# A nanobody against an ArnR1-like winged helix-turn-helix protein

Our target was an ArnR1-like winged helix-turn-helix domain-containing protein from the TACK group of archaea, and the sequence may represent just one domain of it. The site lay where the end of one helix and the loop after it come alongside a second helix. The binder was a nanobody of 116 residues. Nothing here was synthesized or tested, so every structure and every effect on binding is a prediction.

The target sequence: MSVLMDAHLRILRRLERAGPEGVVASELIPDRVAREFVLKYLASKGLIVRRRKFRGERVFITTKGLVLLRDYGDGVT

The starting nanobody: EVQLVESGGGLVQAGGSLGLSCSASGLTSELLFMGWYRQAPGKQREFVARIDITGTIFYADTVKGRFTISRDNAKNTVYLQMNSLKPEDTAVYYCSSAPAGRPPYWGQGTLVTVSS

Folding the sequences together gives this model.
């Protein structure tokens, strides 16, 4: 069972707050190298969806991502 | 395809209350978010409130403490209770529902007019 780092949870919580509109990837993680490594990992776990169009990449949380945040308790209201 | 139908709009005096509802039908199994947006004359559509499939709720700052969103997952229906209404709340209110990473579905809108 995978254990997520605090940095991953913070990214998922920010995406939860943005909801269906998602977040521009460069606003989410400004550093290009770190952005690609982190987003590729999160997408591989089914926690996010990446959409690469228009003004760069936009990132959205999935059902699996929302459920994971609920299990960790930090994103639950 | 998903169809969204709003109801409950109307004319109300400032300080009053109004409840909106929105029923979703069709392929509703993956509607991750349900929520409300509004568009006043001459303005862009703006976010009002959202509830996701896990029950987490977000409100726009302009409506916090006055509006309450809730969801009946069994009926695929979302509700918006609007209290302490102001003339600035006058708008067409749109129900919205979205699967992950895909464009949201929109209702036809219901007009809410708040008179001073």
């Amino acid at each position: 069972m995978s254990v997520l780092m605090d940095a991953h949870l913070r990214i998922l919580r920010r995406l939860e707050r943005a909801g269906p509109e998602g977040v521009v990837a460069s606003e989410l993680i400004p550093d290009r190298v770190a952005r690609e490594f982190v987003l590729k990992y999160l997408a591989s776990k089914g926690l996010i969806v990446r959409r690469r169009k228009f003004r760069g990449e936009r990132v959205f949380i999935t059902t699996k991502g929302l459920v994971l945040l609920r299990d960790y308790g930090d994103g639950v209201t | 395809e998903v169809q969204l139908v709003e109801s409950g709009g109307g004319l109300v005096q400032a300080g009053g209350s109004l409840g909106l509802s929105c029923s979703a039908s069709g392929l509703t199994s993956e509607l991750l978010f349900m929520g409300w947006y509004r568009q006043a004359p001459g303005k862009q559509r703006e976010f009002v409130a959202r509830i996701d499939i896990t029950g987490t709720i977000f409100y726009a700052d302009t409506v916090k403490g006055r509006f309450t969103i809730s969801r009946d997952n069994a009926k695929n229906t979302v509700y918006l209770q609007m209290n302490s209404l102001k003339p600035e709340d006058t708008a067409v209110y749109y129900c919205s529902s979205a699967p992950a990473g895909r464009p949201p579905y929109w209702g036809q809108g219901t007009l809410v007019t708040v008179s001073s």

Numbering runs sequentially along each chain, without an antibody scheme. One side of the site offered the target's charged Glu16 and Arg17, followed by a loop through Gly19 and Pro20. The other offered its Thr62, Thr63, Leu66, Val67 and Arg70. The nanobody met this surface mainly through CDR1 and CDR2. Each design was made from, and compared with, the best one so far, which I will call the parent sequence.

## Thr54 to Asn

Predicted binding deteriorated sharply after Thr54 to Asn, in CDR2. The threonine had rested against the target's Leu66, Val67 and Arg70, hydrogen bonding to Arg70 through both backbone and side chain. With asparagine, the binder could not be placed reliably. Asparagine can also hydrogen bond, but it lacks threonine's methyl group and branched shape, which probably suited this largely nonpolar patch. We kept threonine.

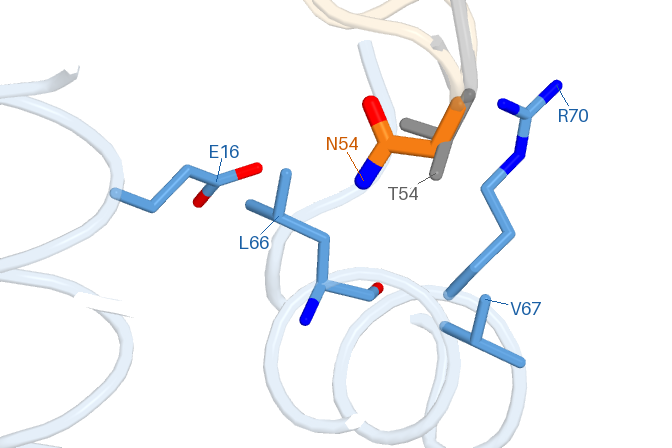
Thr54 to Asn, laid onto the parent's pose near the target's Glu16, Leu66, Val67 and Arg70, with the old side chain gray, the new one orange and target residues blue. Each close-up shows one of several predicted models, with close polar atoms joined by dashes; the text counts only contacts that most of the models share.

## Phe58 to Ser

The Phe58 to Ser variant seemed, in the model, to bind far less strongly than the parent sequence. This CDR2 ring had lain against the target's Glu16 and Arg17, and without it no dependable binding arrangement emerged. Long charged side chains have hydrocarbon stems that a ring can cover, and serine was presumably too small for the job. Phenylalanine stayed.

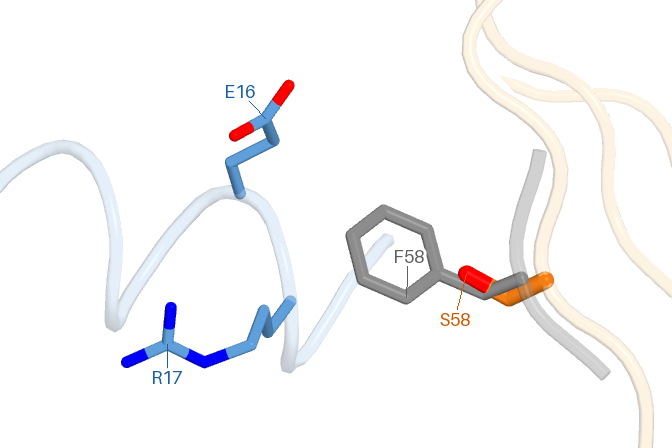
Phe58 to Ser, with the target's Glu16 and Arg17.

## Leu32 to Met and Arg50 to Trp

Together, Leu32 to Met and Arg50 to Trp rendered the modelled binder much less sticky toward the target. Leu32, in CDR1, had touched the target's Thr62, Thr63 and Leu66. Arg50, in CDR2, had hydrogen bonded to the backbone of the target's Glu16 and Arg17 while lying over Gly19 and Pro20. The variant's position on the target was uncertain. A rigid indole would struggle to copy arginine's bonding, but we could not divide the blame, and both changes were dropped.

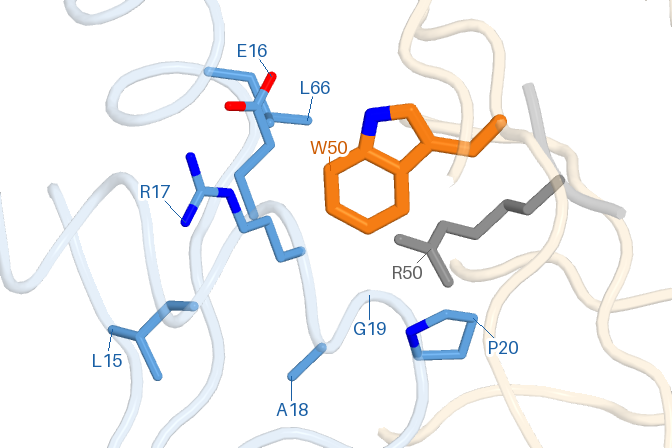
Arg50 to Trp, with the target's stretch from Leu15 to Pro20 and its Leu66.

## Phe33 to Leu

For predicted binding, Phe33 to Leu was strongly detrimental. This CDR1 ring had reached the target's Gly19, Pro20 and Leu66, whereas the leucine variant found no convincing fit. Being hydrophobic was apparently not enough. Flat aromatic faces pair well with proline rings, and leucine has no such face. We retained Phe33.

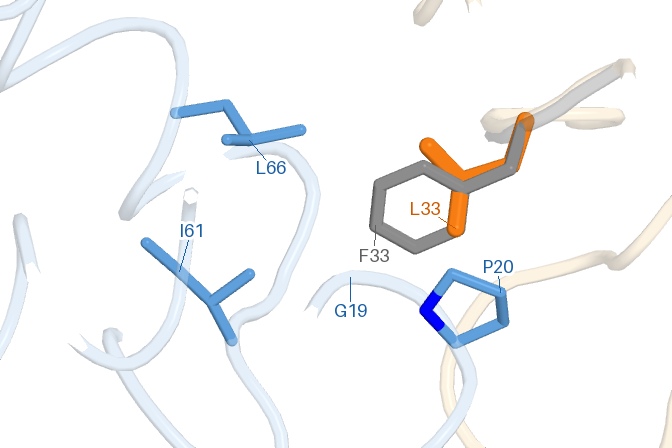
Phe33 to Leu, laid onto the parent's pose beside the target's Gly19, Pro20, Ile61 and Leu66.

## Leu32 to Thr and Asp52 to Tyr

The mutant with Leu32 to Thr and Asp52 to Tyr was expected to bind more avidly than the parent sequence. Asp52, in CDR2, had touched the target's Leu66 but also put a negative charge near its Glu16. Tyrosine removed that charge, leaned on both residues and hydrogen bonded to the Glu16 backbone. Thr32 only grazed the target's Thr63 and Leu66, a looser contact than leucine had made. Elsewhere, the binder's Ile53 picked up the target's Thr63, and its Phe33 let go of Gly19.

Trading repulsion for packing and a hydrogen bond is an appealing explanation, but neither change was tried alone. Both went into the new parent sequence.

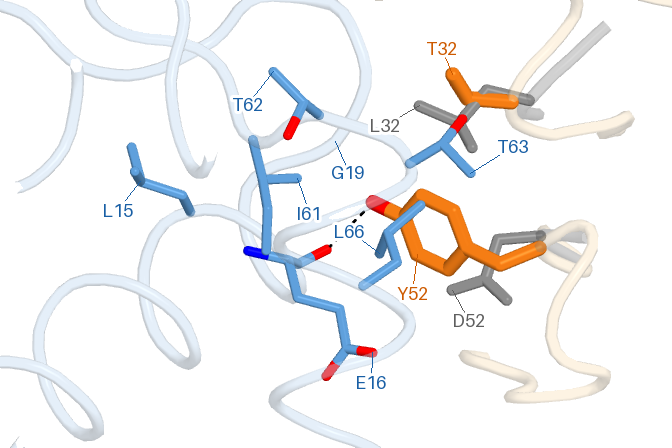
Asp52 to Tyr and Leu32 to Thr, with target residues including Glu16, Thr62, Thr63 and Leu66.

## Tyr52 to Arg

The prediction for Tyr52 to Arg was highly unfavorable. You might have expected a positive charge to suit the target's Glu16, yet the complex could no longer be modelled with any assurance. The change gave up the ring that spanned the target's Glu16 and Leu66, and the hydroxyl suited to the Glu16 backbone. That fit probably mattered more than an opposite charge, and tyrosine remained.

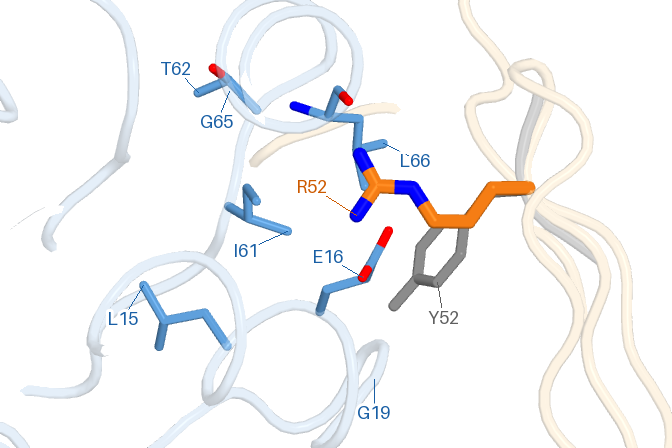
Tyr52 to Arg, laid onto the parent's pose among target residues including Leu15, Glu16, Gly19 and Leu66.

## Thr54 to Tyr

Computed binding deteriorated greatly after Thr54 to Tyr. In this parent sequence, threonine sat against the target's Leu66, Val67 and Arg70. Tyrosine kept those neighbors and added Thr63, while the binder's Thr56 gained a hydrogen bond to the target's Glu16. These contacts do not explain the loss, although the large ring may have been awkward to accommodate. We discarded it.

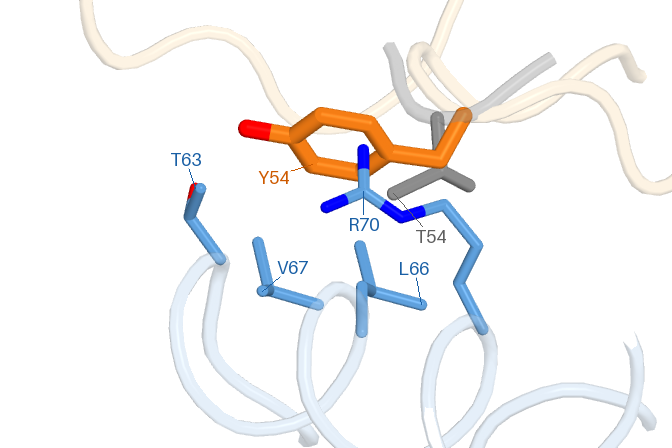
Thr54 to Tyr, with the target's Thr63, Leu66, Val67 and Arg70.

## Arg50 to Ala

It seemed from the prediction that the Arg50 to Ala variant bound much less strongly than the parent sequence. Alanine made no lasting contact, giving up arginine's hydrogen bonds to the target's Glu16 and Arg17 backbone and its packing on Pro20.

The neighbors shifted too. The binder's Tyr52 moved its hydrogen bond from the target's Glu16 backbone to that of Gly19, and its Thr32 reached Thr62. The binder's Thr54 and Phe58 lost the target's Val67 and Glu16, respectively. This suggested that arginine helped hold CDR2 in register, and we kept it.

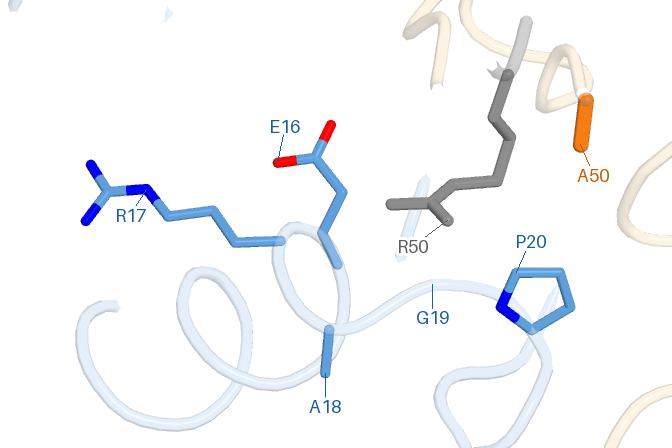
Arg50 to Ala, with the target's Glu16, Arg17, Ala18, Gly19 and Pro20.

## Arg50 to His

Arg50 to His made the binder far less sticky in the model. Histidine merely brushed the target from Glu16 to Pro20, without arginine's backbone hydrogen bonds. The binder's Thr32 gained a hydrogen bond to the target's Thr63, and its Pro104 met Pro20, but these did not compensate. Histidine is shorter and usually uncharged, so it probably could not engage the backbone carbonyls as arginine had. The parent sequence stood.

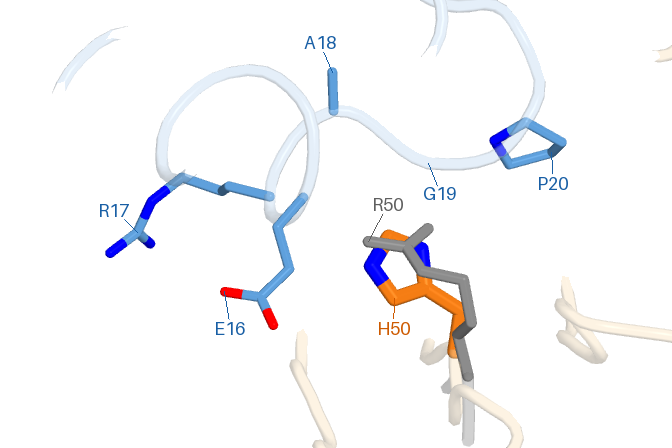
Arg50 to His, beside the target's segment from Glu16 to Pro20.

## Thr54 to Arg

Thr54 to Arg was predicted to be very detrimental to binding. The arginine formed salt bridges with the target's Glu16 and Asp74 and lay along Leu66, Leu69 and Arg70, while the binder's Thr56 hydrogen bonded to Glu16. However, threonine's contact with the target's Val67 was gone. Since tyrosine had kept that contact and also fared badly, a broader inference was that this position preferred threonine's compact, branched shape. Threonine stayed.

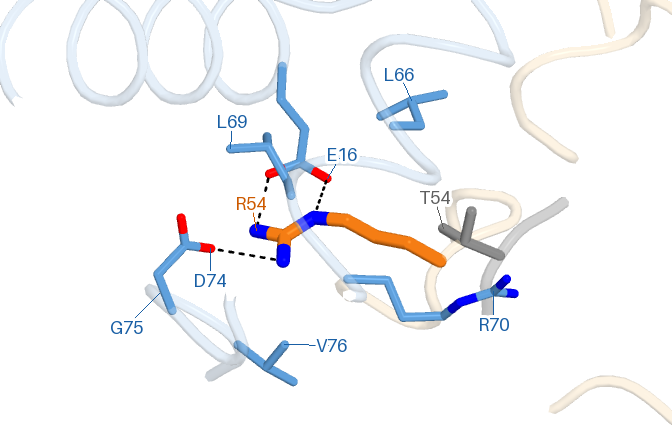
Thr54 to Arg, with target residues including Glu16, Leu66, Leu69, Arg70 and Asp74.

## Arg50 to Ser

The Arg50 to Ser mutant was expected to bind far less avidly than the parent sequence. Serine had no steady hold on the target, and its hydroxyl was presumably too close to its own main chain to reach the backbone that arginine had bonded. The binder's Pro104 settled against the target's Pro20 and Glu21, while its Ile53 lost Thr63. We did not keep the change.

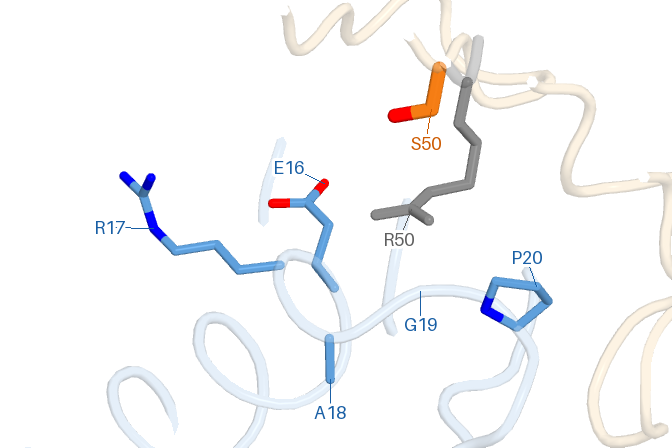
Arg50 to Ser, facing the target's residues Glu16 through Pro20.

## Ile53 to Val

For Ile53 to Val, in CDR2, the computed verdict was favorable. Isoleucine had pressed against the target's Thr63, whereas valine, one carbon smaller, only skimmed Thr63 and Leu66. Meanwhile Tyr37, in the binder's framework, gained a hydrogen bond to the target's Glu21. Perhaps the smaller side chain let the nanobody settle differently, though the local contacts alone did not account for the gain. Valine joined the parent sequence.

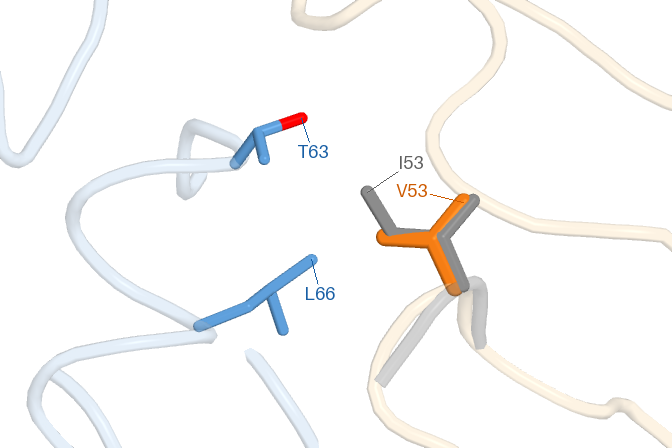
Ile53 to Val, with the target's Thr63 and Leu66.

## Phe33 to Trp and Thr54 to Asn

Modelled binding deteriorated severely after Phe33 to Trp combined with Thr54 to Asn. Phe33 had rested on the target's Pro20, and Thr54 on its Leu66, Val67 and Arg70. The variant gave no trustworthy complex. Asparagine alone had already been damaging in the starting design, so this told us little about tryptophan. Neither change was carried forward.

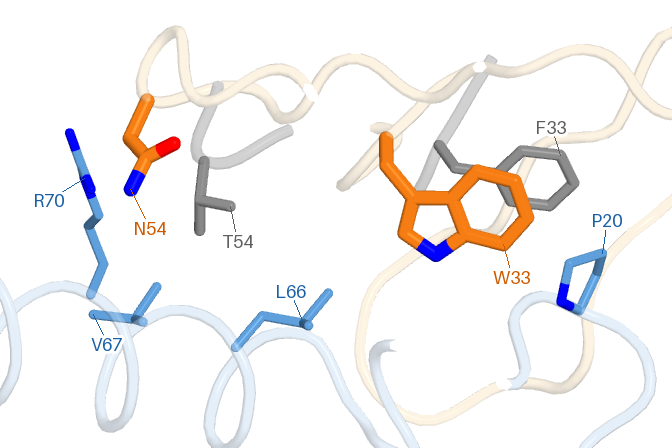
Thr54 to Asn and Phe33 to Trp, with the target's Pro20, Leu66, Val67 and Arg70.

## Phe58 to Tyr

The Phe58 to Tyr variant appeared, by prediction, to bind more strongly than the parent sequence. The ring still covered the target's Glu16 and Arg17, and the added hydroxyl could now hydrogen bond to Glu16. The binder's Thr56 also came against that glutamate, although its Arg50 lost the bond to the Glu16 backbone. Recall that serine had offered a hydroxyl without a ring. The likely lesson was that a polar group helped here when the packing was preserved. Tyr58 entered the parent sequence.

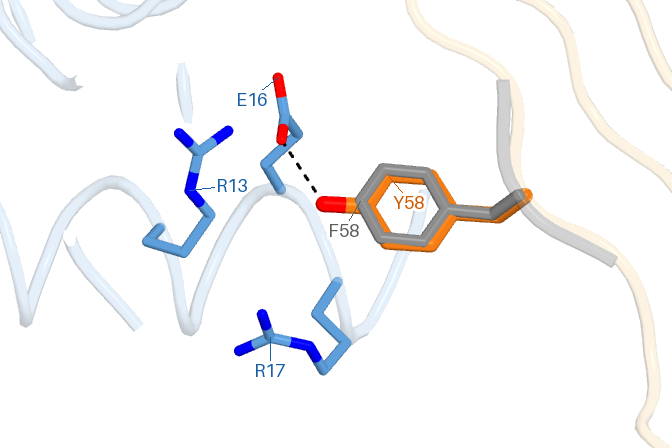
Phe58 to Tyr, with the target's Arg13, Glu16 and Arg17.

## Thr28 to Ile

Thr28 to Ile left the modelled binder about as sticky as before. Neither side chain at this CDR1 position touched the target consistently, so the extra hydrophobic surface presumably had no partner. We stayed with threonine.

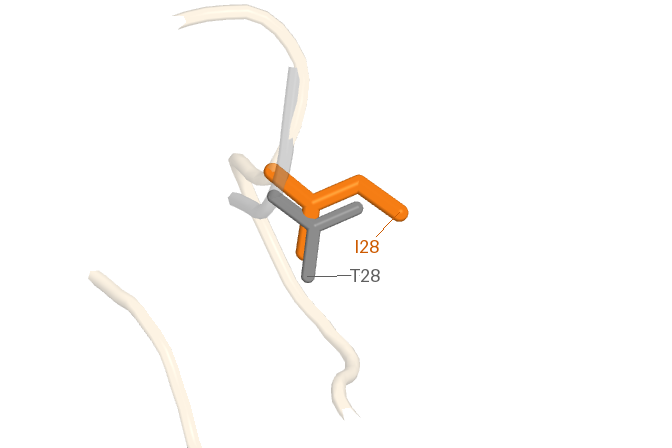
Thr28 to Ile, with no target residue close enough to be drawn.

## Thr54 to Tyr and Ala100 to His

For predicted binding, Thr54 to Tyr together with Ala100 to His was heavily detrimental. Thr54 had been nestled against the target's Leu66 and Val67, and Ala100, in CDR3, against its Thr62. With both enlarged, the model could not settle on a placement. Tyrosine had already done poorly alone, so the effect of histidine remained unknown. We dropped both.

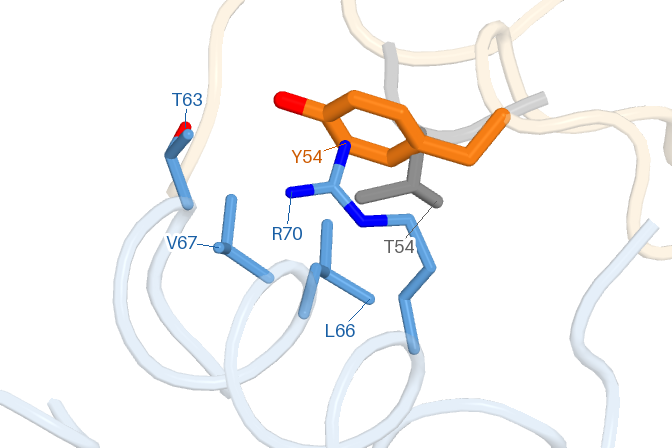
Thr54 to Tyr, shown with the target's Thr63, Leu66, Val67 and Arg70.

## Thr56 to Arg

The Thr56 to Arg mutant was expected to bind about as well as the parent sequence. Arginine preserved this CDR2 position's contact with the target's Glu16 and added a salt bridge to it, but also brought positive charge near the target's Arg13. Attraction and repulsion may have roughly cancelled. Threonine remained.

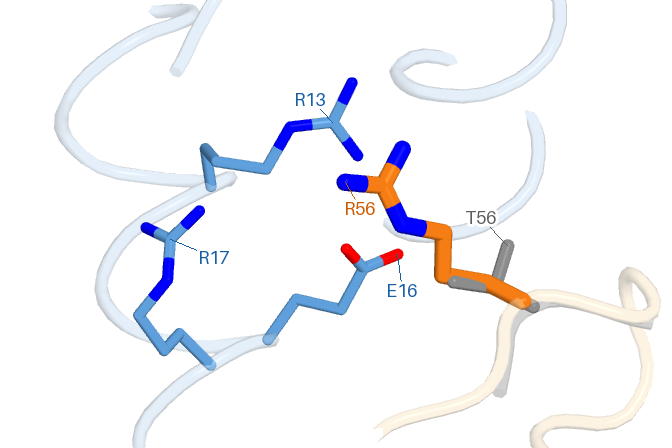
Thr56 to Arg, with the target's Arg13, Glu16 and Arg17.

## Arg50 to Gln

The forecast for Arg50 to Gln was strongly unfavorable. In this parent sequence, arginine hydrogen bonded to the target's Arg17 backbone and lay across Gly19 and Pro20. Glutamine made only glancing contact with these and with Glu16. It can donate hydrogen bonds, but probably lacked the reach and positive charge that suit backbone carbonyls at the end of a helix. We kept arginine.

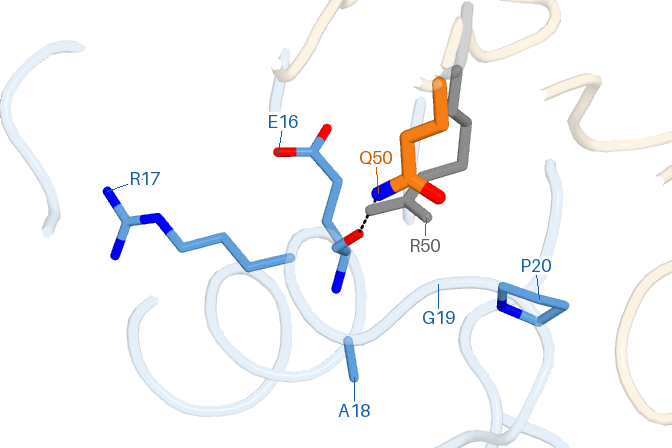
Arg50 to Gln, alongside the target's Glu16, Arg17, Ala18, Gly19 and Pro20.

## What this target wants from a binder

The best design combined Leu32 to Thr, Asp52 to Tyr, Ile53 to Val and Phe58 to Tyr. It was predicted to bind far better than the starting nanobody, and its interface was modelled with confidence.

Its sequence: EVQLVESGGGLVQAGGSLGLSCSASGLTSELTFMGWYRQAPGKQREFVARIYVTGTIYYADTVKGRFTISRDNAKNTVYLQMNSLKPEDTAVYYCSSAPAGRPPYWGQGTLVTVSS

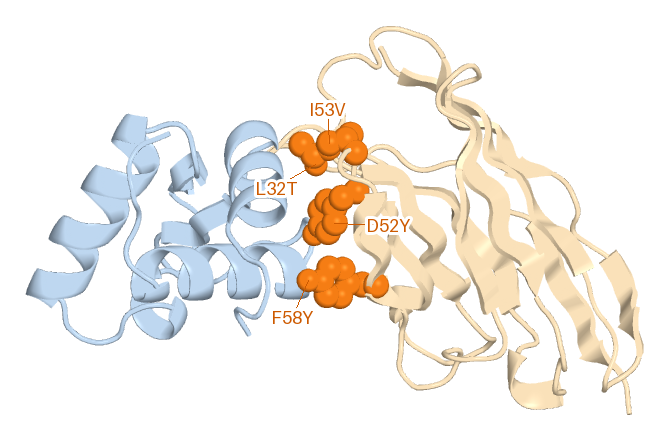
The final complex, with the target pale blue, the binder pale orange and the side chains that differ from the start as orange spheres.

So what did the predictions favor? Chiefly, they favored a CDR2 that straddled the site. At binder position 50 they wanted arginine, bonding to the target's Arg17 backbone and covering Gly19 and Pro20. They favored tyrosines at 52 and 58, both packing on the target's Glu16, with Tyr52 bonding to its backbone and reaching Leu66, and Tyr58 bonding to the glutamate and covering Arg17. Position 54 did best as a compact threonine against the target's Leu66 and Val67, and position 53 preferred valine to isoleucine.

Outside CDR2, they favored the ring of Phe33 on the target's Pro20. The binder's Tyr37 bonded to the target's Glu21, its Ala100 touched Thr62, and its Gly101 backbone bonded to Arg51, though none of these positions was varied alone. The binder's Arg102 sat near that same target arginine, a possible repulsion left unexplored.

The predictions argued against replacing Arg50, enlarging Thr54, or giving up the rings at 33, 52 and 58. They also gave no reward for chasing the target's Glu16 with arginine, whether from position 52, 54 or 56. On this surface, they favored side chains that fitted closely and hydrogen bonded from where they lay.